# Reshaping a minibinder against a nucleotidyltransferase

The target, a predicted nucleotidyltransferase from Eubacteriales (possibly just one domain of it): MKIDESISFLEGTTKTFIAEKIQYLISRIPDLEYIILFGSYARTEQTIKSDIDLMAITSCIPDRLLRGDLCSEFDEENIDLVFYDIETFRNSECLLVSQVKKEGIVLWKKK

The starting design, a 63-residue minibinder: SLLRRLYRFLKQLIKKSGKKYTPRIVKIDGVPYIIVIDEKGKEVAIFDKTELAHLEDEVEQNQ

The site on the target centres on a strand running from Asp80 to Asp85, which includes hydrophobic Val82, Phe83 and Tyr84. A neighbouring helix presents positively charged Arg64 and Arg67, and another stretch supplies Ser92, Cys94 and Leu96. The binder meets this surface mainly with its second helix, helped by its first helix and its strands.

All the structures and binding outcomes here come from computation, not experiment. Each mutant is built on the best design so far, called the working design, and compared with it. Replacements always refer to the binder.

1. Q: What does D48Q/T50G/A53W do to the starting design? A: The modelled interface deteriorates. Originally, binder Asp48 forms a salt bridge with target Arg67, while the binder's Thr50 and Ala53 rest against target Phe83 and Tyr84. The mutant has no reliable placement on the target. Lost charge, a helix-loosening glycine or a bulky tryptophan could each be responsible.

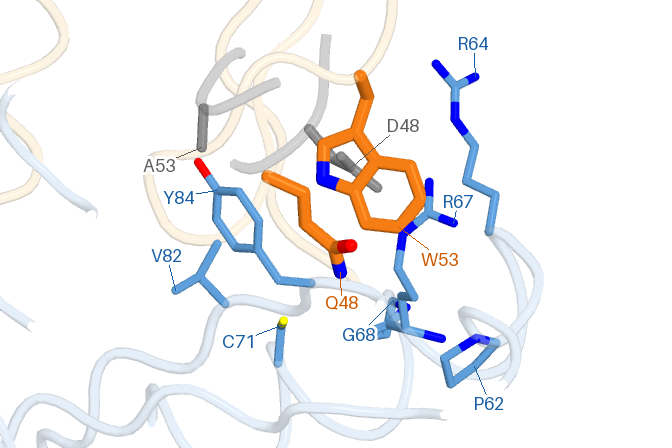
D48Q and A53W overlaid on the earlier pose near target Arg67 and Tyr84, with old side chains gray, new ones orange and target residues blue. Throughout, dashed lines are the polar contacts of just the one model drawn; only those that persist from model to model count as bonds in the text.

2. Q: How does L2W/R5N/I46Q fare? A: It scores below the working design, and its position is uncertain. Binder Leu2, in the first helix, lies against target Asp80, Val82 and Leu96, and binder Arg5 also leans on Leu96. Tryptophan may be too large and asparagine too short to preserve that fit. The third replacement makes a strand residue polar at the fringe of the site.

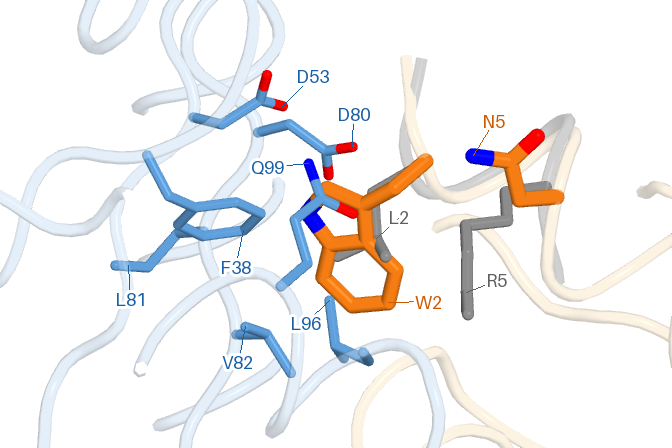
L2W and R5N beside target Asp80, Val82 and Leu96.

3. Q: And K49R/E51R/E56K, in the second helix? A: The modelled interface deteriorates, leaving no dependable pose. Binder Lys49 normally pairs with target Asp80, and binder Glu51 with target Arg64 and Arg67. Putting a positive charge opposite two arginines is a likely problem, although this mutant cannot separate the replacements.

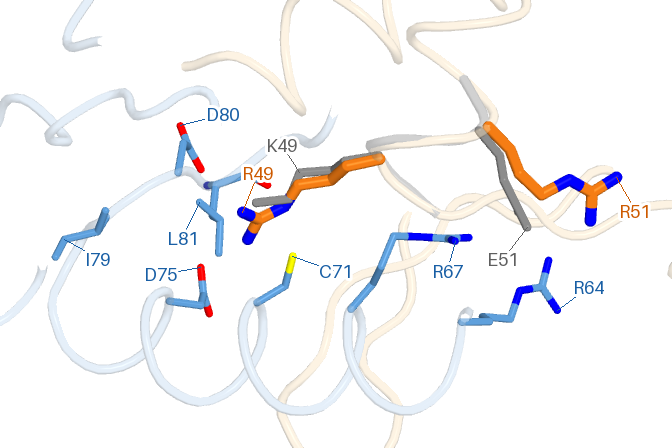
K49R and E51R overlaid on the earlier pose near target Asp80, Arg64 and Arg67.

4. Q: What comes of Y33W/D57Y? A: This pair scores below the working design and cannot be placed with confidence. Binder Tyr33, on a strand, sits against target Arg64. Binder Asp57, in the second helix, hydrogen-bonds to target Tyr84 and Ser92. A large ring probably cannot reproduce those short polar links, though the tryptophan may contribute too.

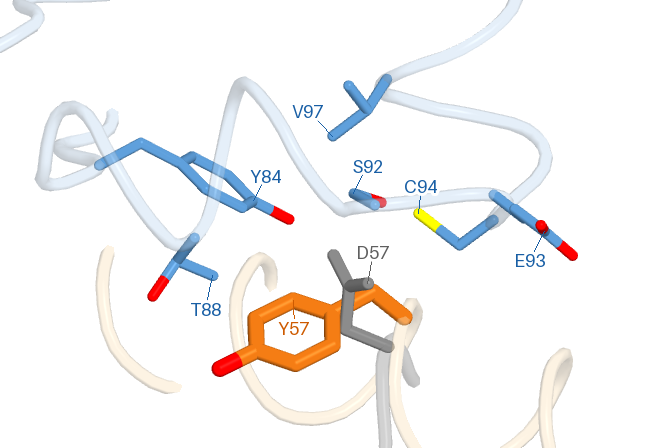
D57Y overlaid on the earlier pose among target Tyr84, Ser92 and Cys94.

5. Q: What happens with E51P alone? A: The modelled interface deteriorates, and no convincing pose emerges. Proline cannot make the salt bridges that binder Glu51 forms with target Arg64 and Arg67. It also lacks a backbone NH and can disturb a helix, so either charge or shape could explain the result.

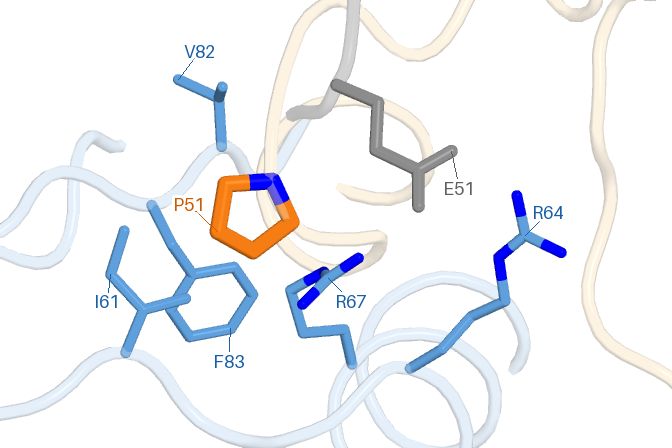
E51P overlaid on the earlier pose near target Arg64 and Arg67.

6. Q: How about E51R by itself? A: It scores below the working design, again with an unsettled pose. Arginine suits a helix, but here it would face the target's two arginines with a like charge. Proline and arginine both remove the acid, suggesting that negative charge matters at binder position 51.

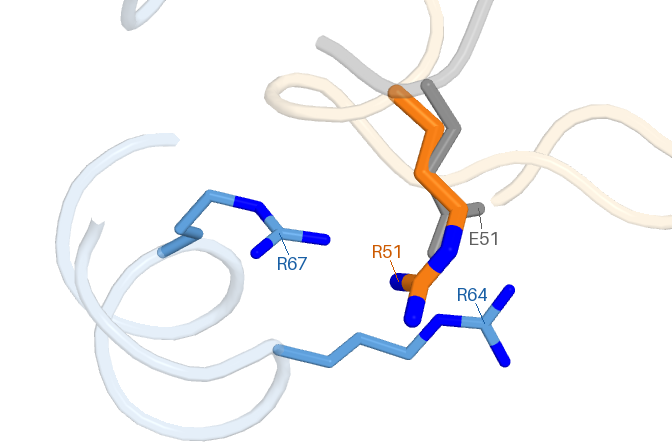
E51R overlaid on the earlier pose opposite target Arg64 and Arg67.

7. Q: Where does L2R/V31F/E60D land? A: Below the working design, without a trustworthy placement. Binder Leu2 gives up a hydrophobic side chain beside target Val82 and Leu96. Binder Val31, which sits against target Gly68, grows a ring. Binder Glu60 is shortened, perhaps beyond reach of the backbone of target Leu95. Any of these could hurt.

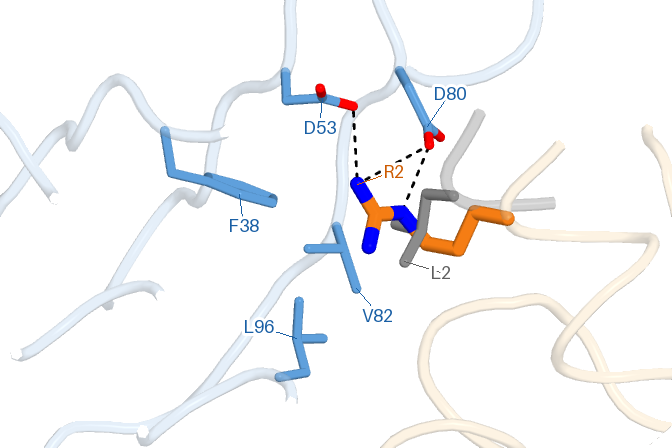
L2R near target Asp80, Val82 and Leu96.

8. Q: What is the effect of S1D/F47M/T50E? A: The modelled interface deteriorates and the pose is unresolved. Binder Ser1 and Phe47 only graze the target, but binder Thr50 nestles against target Arg67 and Phe83 and hydrogen-bonds to the latter's backbone. A longer, charged glutamate may not fit there, making it the leading suspect.

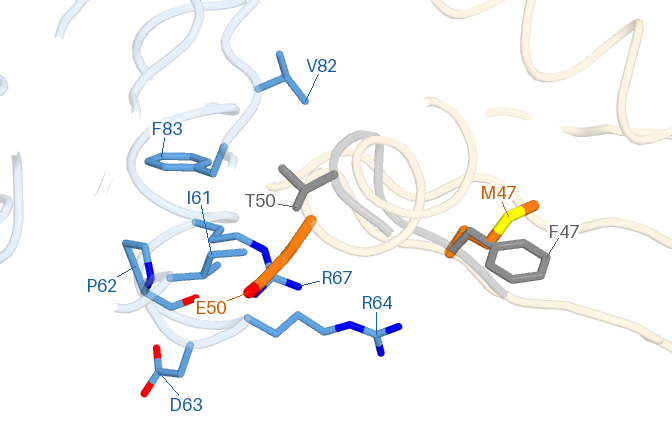
T50E and F47M overlaid on the earlier pose near target Arg64, Arg67 and Phe83.

9. Q: What does H54L do? A: The modelled interface improves, and this mutant becomes the working design. Binder His54, in the second helix, lay against target Tyr84 and hydrogen-bonded to the backbone of target Phe83. Leucine gives up the bond but keeps the Tyr84 contact. Nearby, binder Lys49 gains a hydrogen bond to the backbone of target Leu81, and binder Asp57 now presses against Tyr84, while binder Ala53 stops doing so. A nonpolar side chain seems to seat the helix better here, even at the cost of a hydrogen bond.

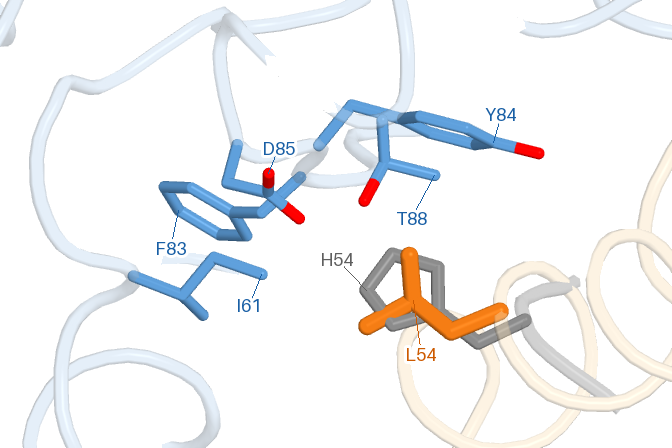
H54L beside target Ile61, Phe83 and Tyr84.

10. Q: How does L3V/I46V/L54V compare? A: It scores far below the working design, with no reliable pose. All three side chains shrink. Binder Leu3 is peripheral, and binder Ile46 bonds to target Arg64 through its backbone. Valine at binder position 54 may fall short of target Tyr84 and is less comfortable in a helix than leucine, but its share of the loss is unknown.

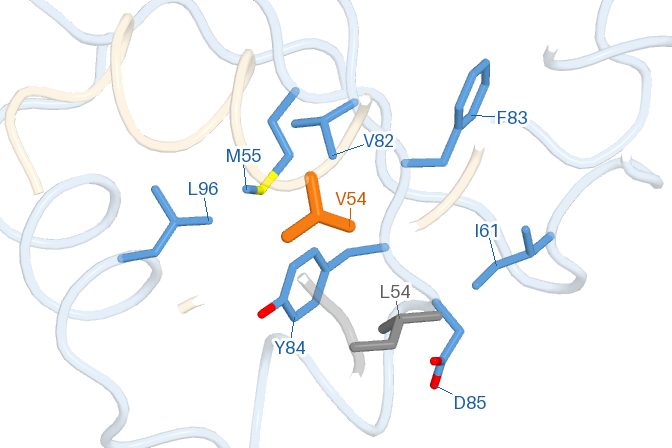
L54V overlaid on the earlier pose near target Ile61, Phe83 and Tyr84.

11. Q: What follows from Y33W/D48E? A: The modelled interface deteriorates sharply, and the binder's position becomes doubtful. Binder Tyr33 and Asp48 engage target Arg64 and Arg67 respectively. The replacements keep an aromatic ring and a negative charge but enlarge both, so the fit around these arginines may be tight. Y33W also appeared in mutant 4, likewise in company.

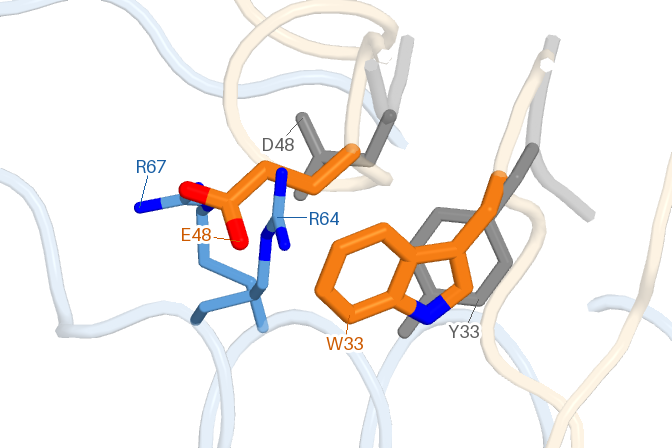
D48E and Y33W overlaid on the earlier pose beside target Arg64 and Arg67.

12. Q: What about A53F alone? A: This mutant scores far below the working design and finds no dependable placement. The backbone of binder Ala53 hydrogen-bonds to target Tyr84, so the helix runs very close to the target here. There is probably no room for a ring, which also fits the tryptophan in mutant 1.

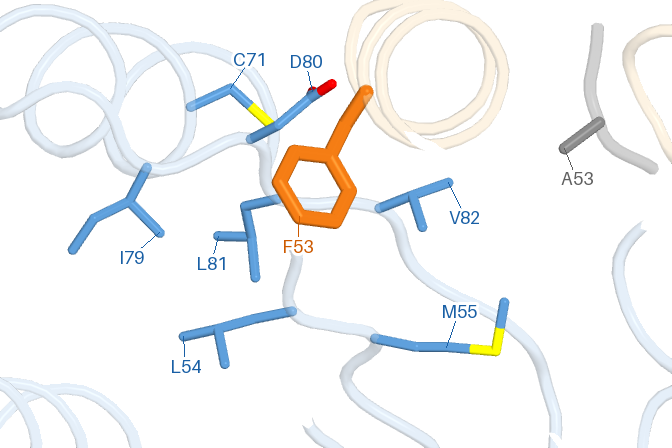
A53F overlaid on the earlier pose near target Asp80, Leu81 and Val82.

13. Q: How does K11E/E43M/E60Q turn out? A: It scores about level with the working design and is not kept. Binder positions 11 and 43 make no lasting target contact before or after. Binder Gln60, like the glutamate, touches target Cys94 and hydrogen-bonds to the backbone of target Leu95, so that link apparently needs no charge. Binder Arg5 gains a hydrogen bond to target Gln99, without evident net benefit.

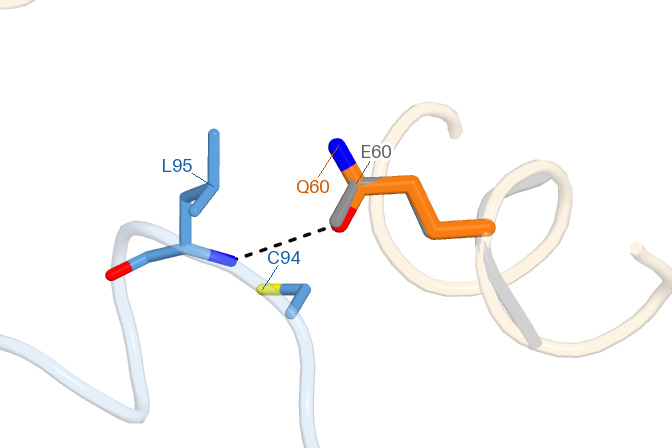
E60Q beside target Cys94 and Leu95.

14. Q: And E56M/E60Q? A: The modelled interface improves, and both replacements enter the working design. Binder Glu56 had no consistent target contact, whereas the flexible, nonpolar methionine settles against target Leu96. Binder Gln60 keeps its contacts, and the binder's Arg5 and Gln61 gain hydrogen bonds to target Gln99 and the Asn91 backbone respectively. Since mutant 13 carried E60Q with no gain, methionine is the likelier cause, though it is not tested alone.

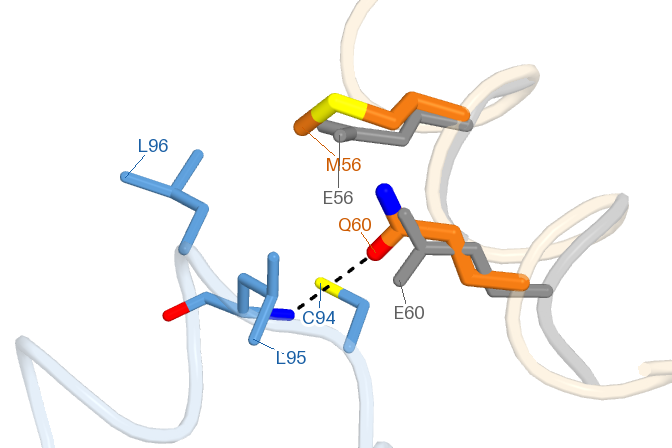
E56M and E60Q near target Cys94, Leu95 and Leu96.

15. Q: What does L2K/F47V bring? A: The modelled interface deteriorates substantially. Binder Lys2 forms a salt bridge with target Asp53 and touches target Phe38 and Asp80. However, it loses leucine's contacts with target Val82 and Leu96 and the backbone hydrogen bond to Asp80. Binder Lys27 also loses its salt bridge to target Asp75, while binder position 47 remains marginal. The new charge pair apparently cannot make up for the lost hydrophobic fit, although F47V may play a part.

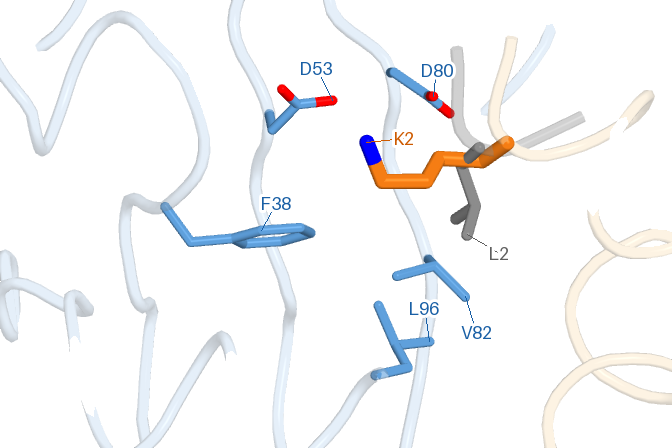
L2K among target Phe38, Asp53, Asp80, Val82 and Leu96.

16. Q: How does L2Y score? A: Far below the working design. Binder Tyr2 retains leucine's contacts with target Asp80, Val82 and Leu96, so the local contacts do not explain the drop. Farther away, binder Ile46 and Gln61 lose their hydrogen bonds to target Arg64 and Asn91. The larger ring may nudge the whole binder out of position.

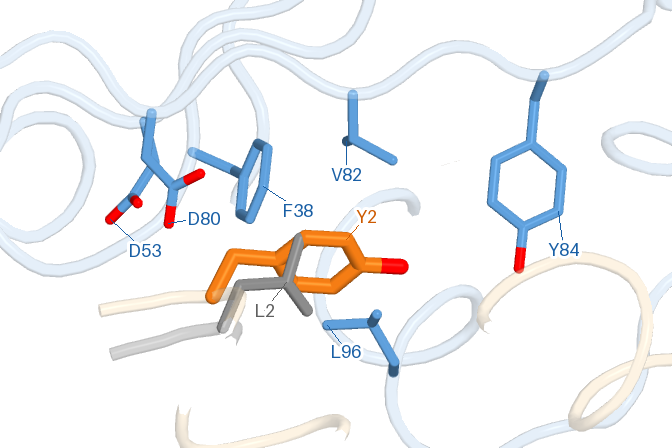
L2Y beside target Asp80, Val82 and Leu96.

17. Q: What happens with D29N/I34V/Q61N? A: It scores above the working design and takes its place. Near the end of the second helix, binder Gln61 had bonded to the backbone of target Asn91. The shorter asparagine instead hydrogen-bonds to target Ser92 and the Glu93 backbone. Binder Asn29 and Val34 make no sustained target contact, and the salt bridge from binder Lys27 to target Asp75 disappears. A better match to the target loop is plausible, but the other two replacements could help through the binder's own fold.

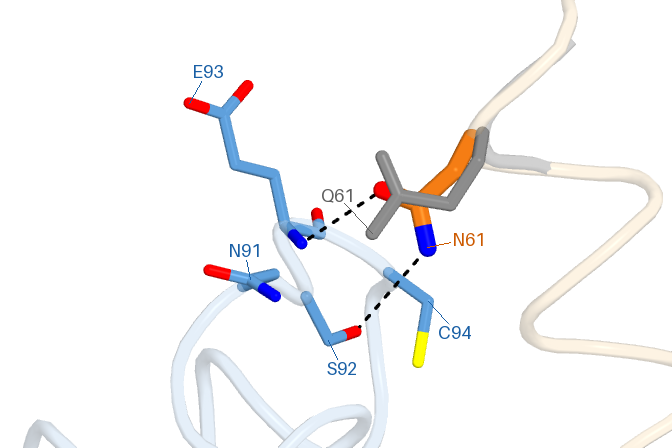
Q61N beside target Asn91, Ser92 and Glu93.

18. Q: What is the result of D48Q/D57T? A: The modelled interface deteriorates markedly. Binder Gln48 hydrogen-bonds to target Arg67 and the Arg64 backbone, but the salt bridge is gone. Binder Thr57 keeps its bond to target Tyr84 and loses the one to Ser92. The binder's Gly30 and Ala53 gain contacts, while its Tyr33 and Thr50 part from target Arg64 and Ile61 respectively. Neutral groups seem poor substitutes for at least one of these aspartates.

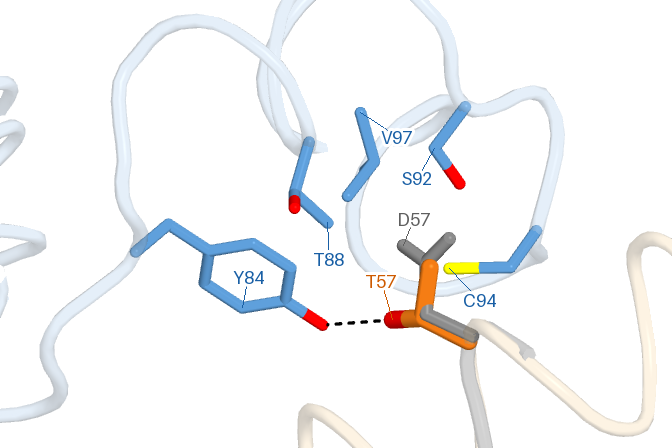
D57T near target Tyr84, Ser92 and Cys94.

The best design overall is mutant 17, which carries D29N/I34V/H54L/E56M/E60Q/Q61N. It scores far above the starting design, with a confidently predicted interface.

Its sequence: SLLRRLYRFLKQLIKKSGKKYTPRIVKINGVPYVIVIDEKGKEVAIFDKTELALLMDEVQNNQ

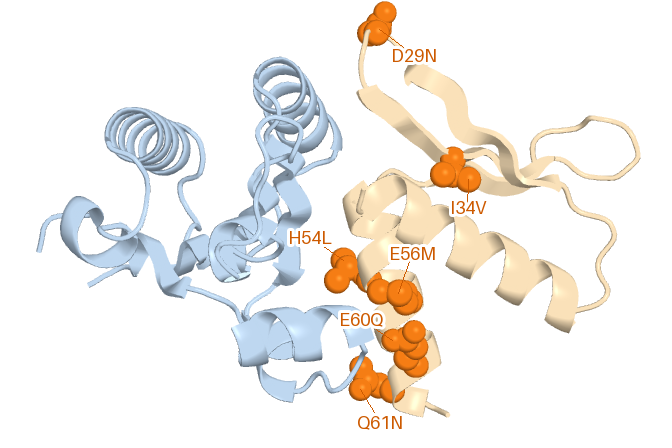
The final complex, with the target pale blue, the binder pale orange and side chains that differ from the start as orange spheres.

So what does this target want? The predictions favor moderately sized hydrophobic side chains on its nonpolar patches: binder Leu2 against target Val82 and Leu96, binder Leu54 against target Ile61 and Tyr84, and probably binder Met56 on Leu96. Between these, the binder does best staying compact, with Ala53 and with Thr50 bonded to the target's Phe83 backbone.

They also favor matched charges. Binder Glu51 and Asp48 face target Arg64 and Arg67, with the clearest evidence for Glu51, and binder Lys49 pairs with target Asp80. Along the target's stretch from Ser92 to Leu95, polar groups of suitable reach do well: binder Asp57, Asn61, and either glutamine or glutamate at position 60.

The modelled results argue against rings at binder positions 2 and 53, and against arginine or proline at 51. More tentatively, because these came in combinations, they discourage a positive charge at 2, tryptophan at 33, valine at 54, and replacing Asp48, Thr50 or Asp57.